Variants of a minibinder against a bacterial DUF5615 protein

The starting design is an 82-residue minibinder that rests its first and fourth helices, along with two loops, against a bacterial DUF5615 domain-containing protein. Every structure and binding effect described here is computed rather than measured.

Target sequence: MKLLLDEMWPPDMAGQLRHRGHDVEAVAERPELRGQPDPVVFDIAQTEGRAVVTENVIDYRPLAAVAISRGGSHCGLILTSNRRFPRHDPRTAGRLVTALHELLSRGLDLRDREYWVS

Starting design: SNLSEEERLNLMMFRYMERFMAALRGYITEEQAKKIRAILKDKSLSFKEKEKKLEEFFKKNIPEGEALFQMFKKYYERKRRQ

From helix 1 of the binder, F20, A23 and L24 cover a patch formed by target P37, P39 and V40. In the binder's loops, Y27 lies against target V66 and R70, and E64 against target P62, A65 and V66. Helix 4 sets A67 on target P62, M71 among target P39, D59, P62 and L63, and Y75 on target P37, while its K74 forms a salt bridge with target D59. Each trial mutates the working design, meaning the best binder so far, and is compared with it.

Trial 1 makes L68A in helix 4, and the variant ranks far worse. The leucine only grazes target L63, yet with alanine the binder cannot be placed reliably on the target. A large nonpolar side chain may be needed here to fill space at the interface or to support the helix. L68 stays.

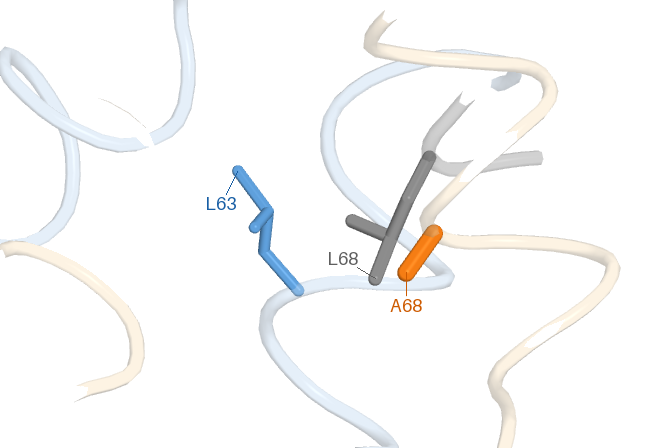
L68A beside target L63, with the old side chain in gray, the new one in orange and the target's residues in blue. Here and below, any dashes link polar atoms that lie close in one sampled model; only those that persist from model to model count as bonds in the text.

In trial 2, A23F in helix 1 comes out behind in the prediction and is dropped. Alanine fits against target P39 and V40, whereas the phenylalanine variant has no dependable bound position. The ring probably needs more room than this close approach allows.

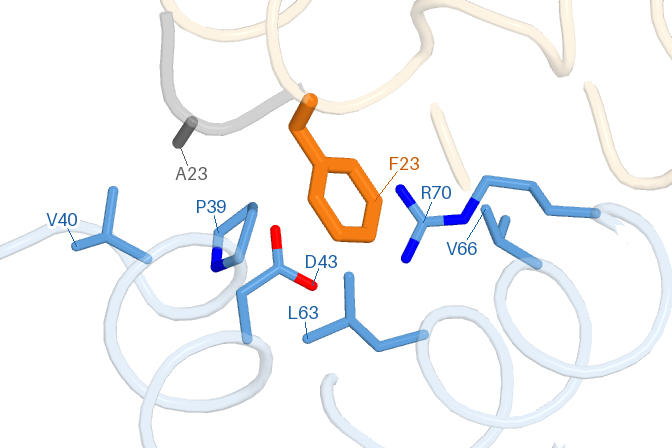
A23F with target P39, V40, D43, L63, V66 and R70.

Trial 3, the loop mutation Y27P, ranks about the same. Proline keeps the tyrosine's contact with target V66 but not with R70. Elsewhere, binder R25 reaches target D43 and binder F20 leaves target P37. The aromatic ring seems dispensable, but with no gain the working design keeps Y27.

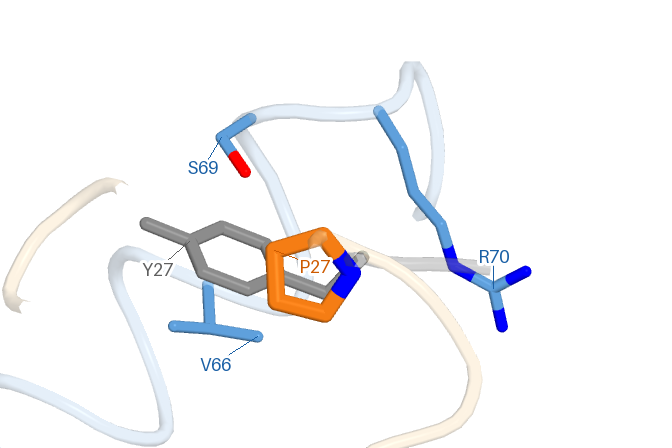
Y27P with target V66, S69 and R70, the old binder laid onto the new pose.

Trial 4 combines Y27L, E64D and K79R, and the result is expected to be a far weaker binder. Beforehand, the two loop residues both lean on target V66, and K79 in helix 4 just brushes target G35. Afterwards no convincing complex emerges. The loss cannot be assigned to any one mutation, and none is kept.

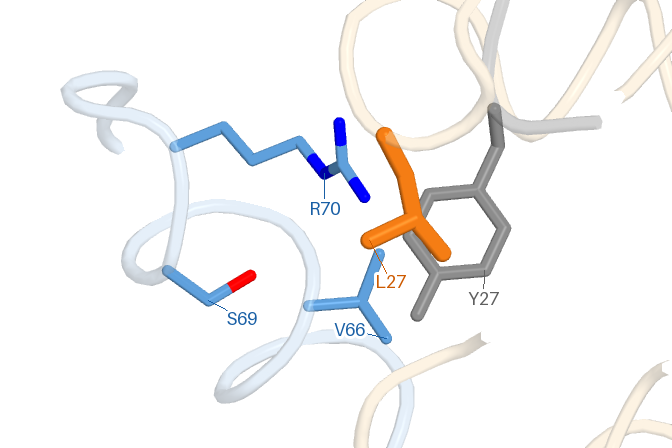
Y27L with target V66, S69 and R70.

With Y75R in helix 4, trial 5 comes out far behind in the prediction. The tyrosine lies on target P37, while the arginine variant finds no clear placement. Aromatic rings pack well against proline, and a flexible, charged side chain is likely a poor substitute. Y75 remains.

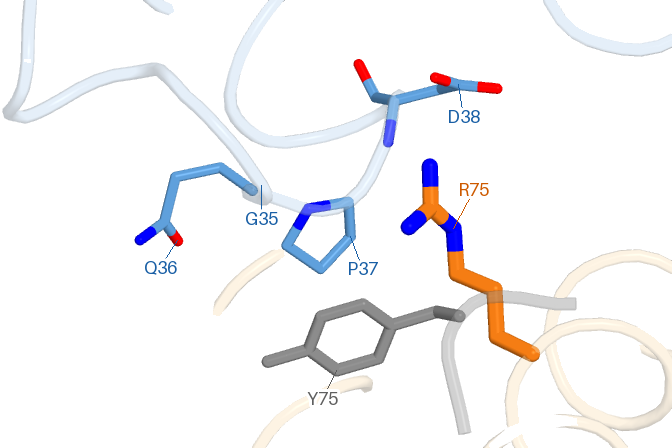
Y75R with target G35, Q36, P37 and D38.

Trial 6 tries L68M, which ranks about level with the working design. Methionine reaches further than leucine, settling against target P62, L63 and V66, but binder F20 loses target P37 and binder M71 loses target P62. These changes may cancel out. A second large nonpolar residue is tolerated here, though it is not adopted.

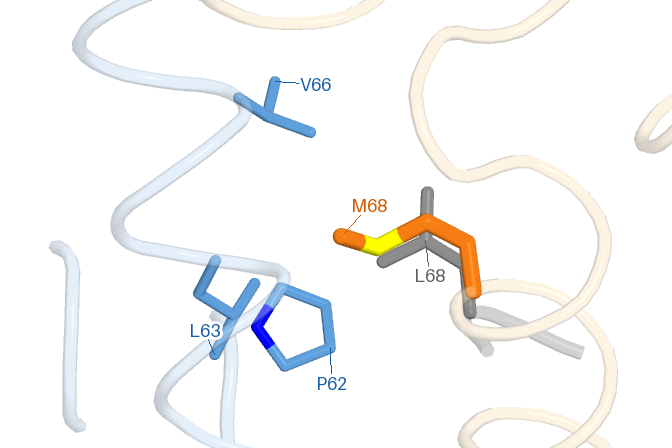
L68M with target P62, L63 and V66.

Trial 7 introduces K74R in helix 4, and this variant is expected to be a stronger binder. Both side chains form a salt bridge with target D59, and binder M71 slips off target P62. Arginine's broad guanidinium group may pair with the carboxylate in a better geometry. K74R enters the working design.

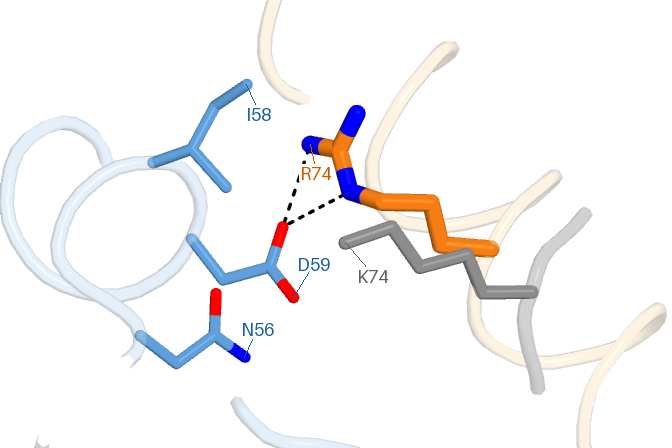
K74R with target N56, I58 and D59.

In trial 8, L68D ranks far worse and is discarded. Leucine sits at the edge of target L63 and V66, and with aspartate the binder's placement becomes uncertain. A short, charged side chain presumably suits these nonpolar neighbours badly, in keeping with the alanine and methionine results.

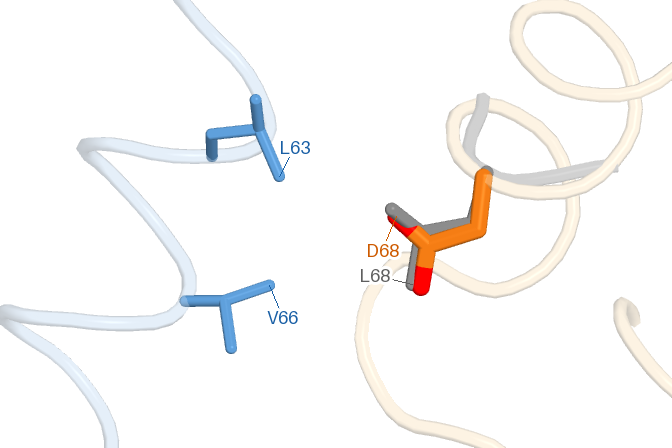
L68D with target L63 and V66, the variant laid onto the earlier design's pose.

Trial 9 makes Y76M in helix 4 and comes out ahead in the prediction. Neither residue has a lasting contact with the target, so the effect is probably indirect. Binder Y75 gains a hydrogen bond to the backbone of target G35, binder L68 closes on target V66 and binder R25 meets target D43, while binder L24 leaves target P39. Y76M is carried forward.

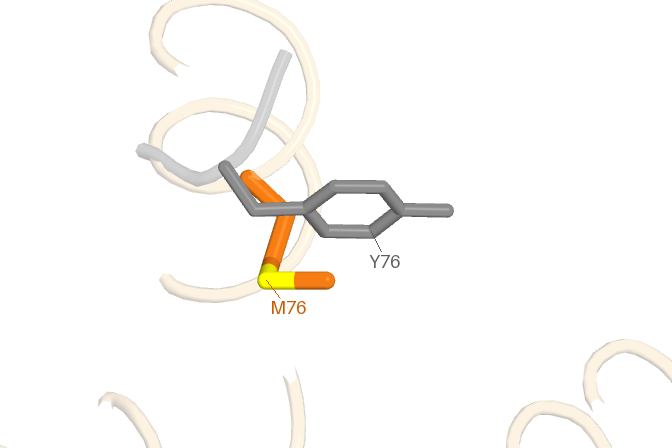
Y76M, with no target residue close enough to be drawn.

The loop mutation G26K, in trial 10, ranks better and is kept. This position also stays clear of the target before and after. Binder L24 regains target P39 and binder Y27 adds target A67, as binder R25 lets go of target D43. Replacing a flexible glycine may steady the loop that presents Y27.

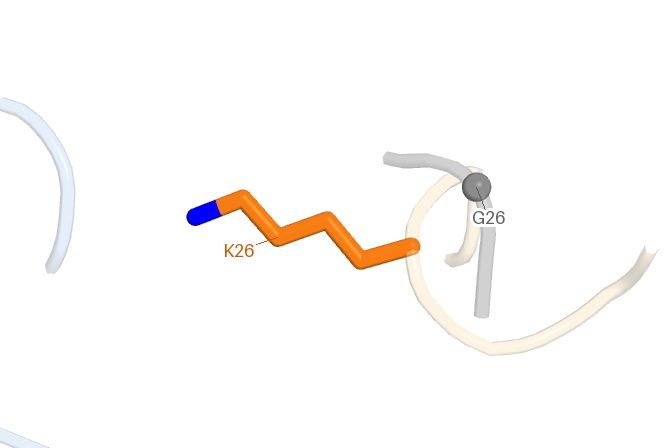
G26K, the old binder laid onto the new pose, with no target residue near enough to be drawn.

Trial 11 tests Y75M, giving what is expected to be a far weaker binder. Methionine still touches target P37, but lacks the tyrosine's packing on target Q36 and its hydrogen bond to target G35. Binder R19 also loses target V40. New contacts, a salt bridge from binder K26 to target D43 and binder Y27 on target R70, do not compensate. Together with the arginine result, this suggests that the site favors tyrosine's ring, and Y75 is retained.

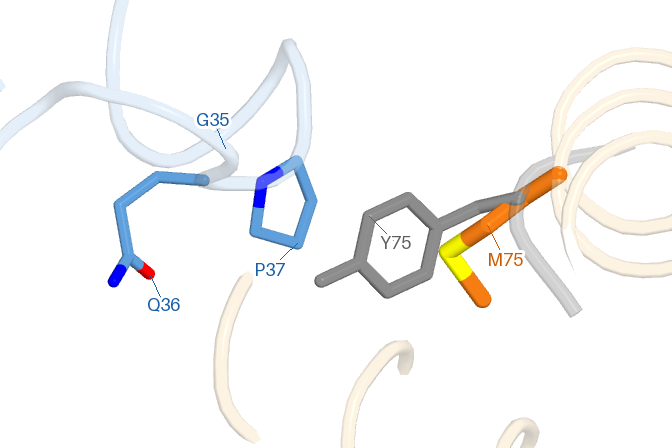
Y75M with target G35, Q36 and P37.

In trial 12, F20M in helix 1 comes out ahead in the prediction. Methionine holds target P39 but gives up P37, which binder Y16 now covers. Binder A23 moves from target V40 to D43, binder Y27 gains target R70, and binder L24 loses target P39. The flexible side chain may let the helix settle more comfortably. Binder Y75 also loses its hydrogen bond, so that bond alone is unlikely to explain the tyrosine's value. F20M joins the working design.

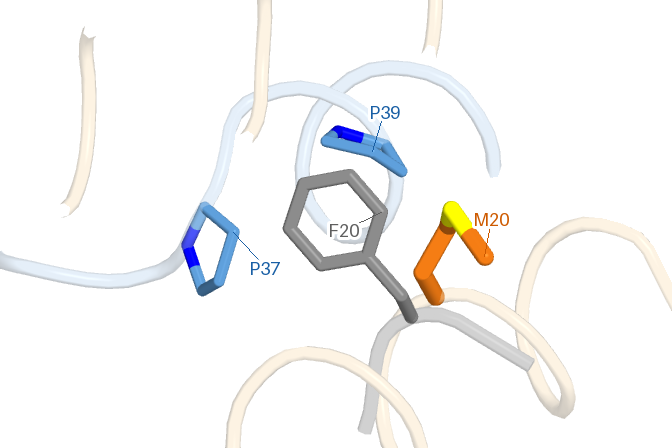
F20M with target P37 and P39.

Trial 13, K73R in helix 4, leaves the ranking essentially unchanged. Neither side chain engages the target steadily and the charge is preserved, so the interface probably feels little difference. K73 stays.

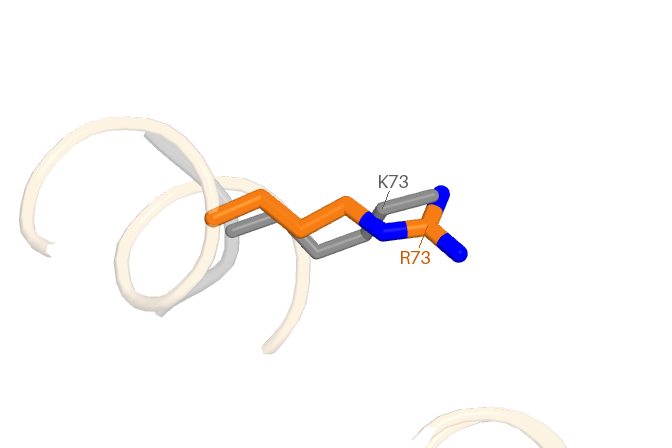
K73R, with no target residue within drawing range.

E64Q, in trial 14, comes out about even in the prediction and is not taken up. Glutamate and glutamine both rest on target A65 and V66, which suggests that this loop residue contributes through its shape more than its charge.

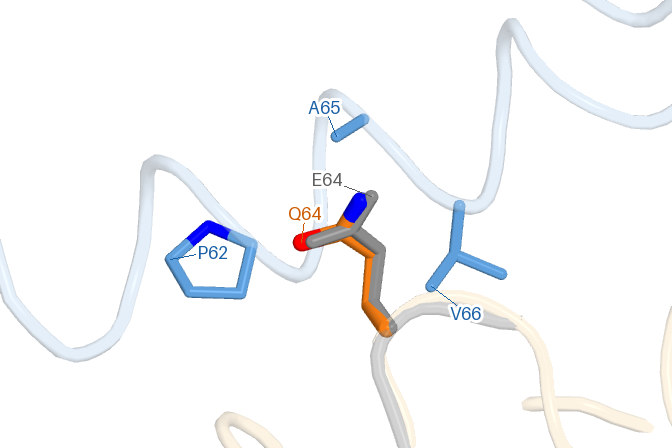
E64Q with target A65 and V66.

Trial 15 makes A23T, and the variant ranks far worse. Threonine keeps alanine's contacts with target P39 and D43 and adds a hydrogen bond to the P39 backbone. Binder L24 gains target V66, and binder Y27 hydrogen-bonds to the backbone of target A67. These gains do not explain the result. As with phenylalanine, extra bulk may be unwelcome, and threonine also suits a helix less well. A23 is retained.

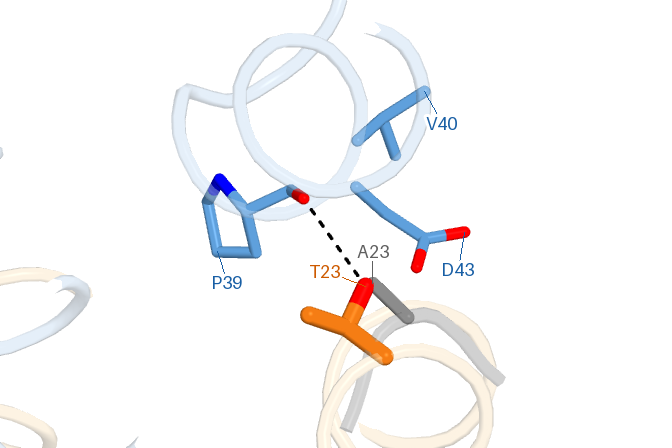
A23T with target P39, V40 and D43.

Trial 16 brings together A22Y, I62L and R78K, and the variant is expected to be a stronger binder. In helix 1, Y22 skims target D43, where alanine made no steady contact. Loop position 62 stays off the target, and K78 in helix 4 gives up arginine's faint contact with target D38 and D59. Binder P63 newly lies against target V66. No single mutation can be credited, and all three are carried forward.

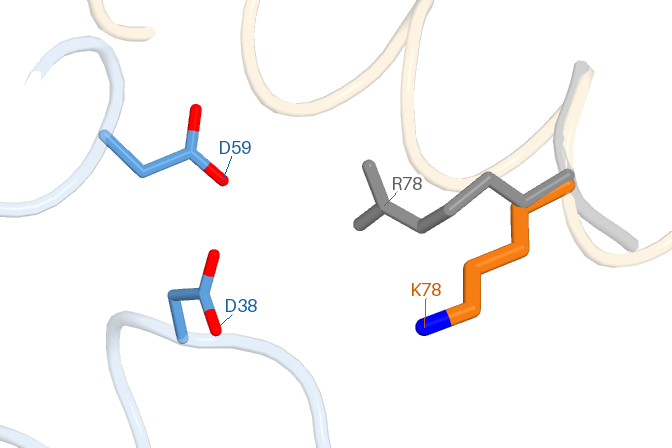
R78K with target D38 and D59.

In trial 17, R19M in helix 1 ranks about the same. Arginine's hydrogen bond to target Q36 is exchanged for methionine's packing on target P37 and V40, apparently an even trade. The working design keeps R19.

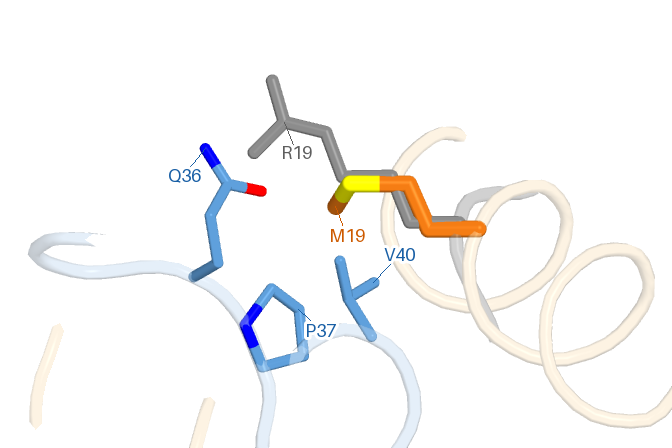
R19M with target Q36, P37 and V40.

The best design overall is the one from trial 16, carrying F20M, A22Y, G26K, I62L, K74R, Y76M and R78K. It ranks far better than the start, and its interface is predicted with confidence.

Final design: SNLSEEERLNLMMFRYMERMMYALRKYITEEQAKKIRAILKDKSLSFKEKEKKLEEFFKKNLPEGEALFQMFKRYMEKKRRQ

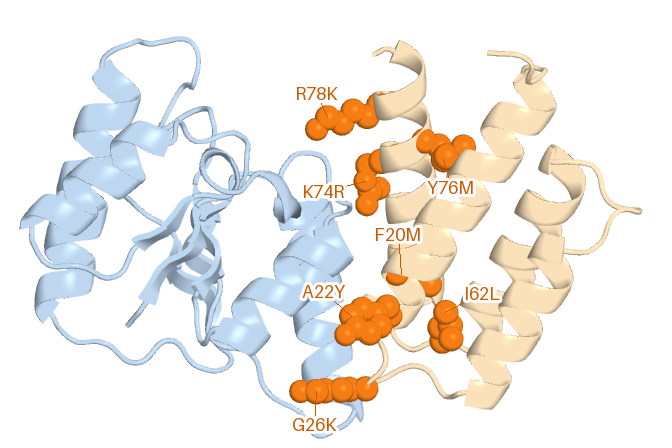
The whole final complex, with the target in pale blue, the binder in pale orange and the side chains that differ from the start as orange spheres.

Against this target, the predictions favor nonpolar cover over two patches, bordered by polar contacts. Binder Y16, M20, A23 and Y75 cover target P37 and P39. Binder Y27, P63, E64, A67 and L68 line the target helix from P62 to R70, and binder M71 spans both patches. Around them, binder R74 and R25 form salt bridges with target D59 and D43 respectively, and binder R19 hydrogen-bonds to target Q36.

On the binder, the predictions prefer a small alanine at 23, leucine or methionine at 68, tyrosine at 75, arginine over lysine at 74 and methionine over phenylalanine at 20. Positions 19, 27, 64 and 73 each tolerate the single substitution tried, and positions 26 and 76 can help without touching the target. The changes to avoid, by the same predictions, are a bulky or branched residue at 23, a short or acidic one at 68, loss of the ring at 75, and the combination of Y27L, E64D and K79R.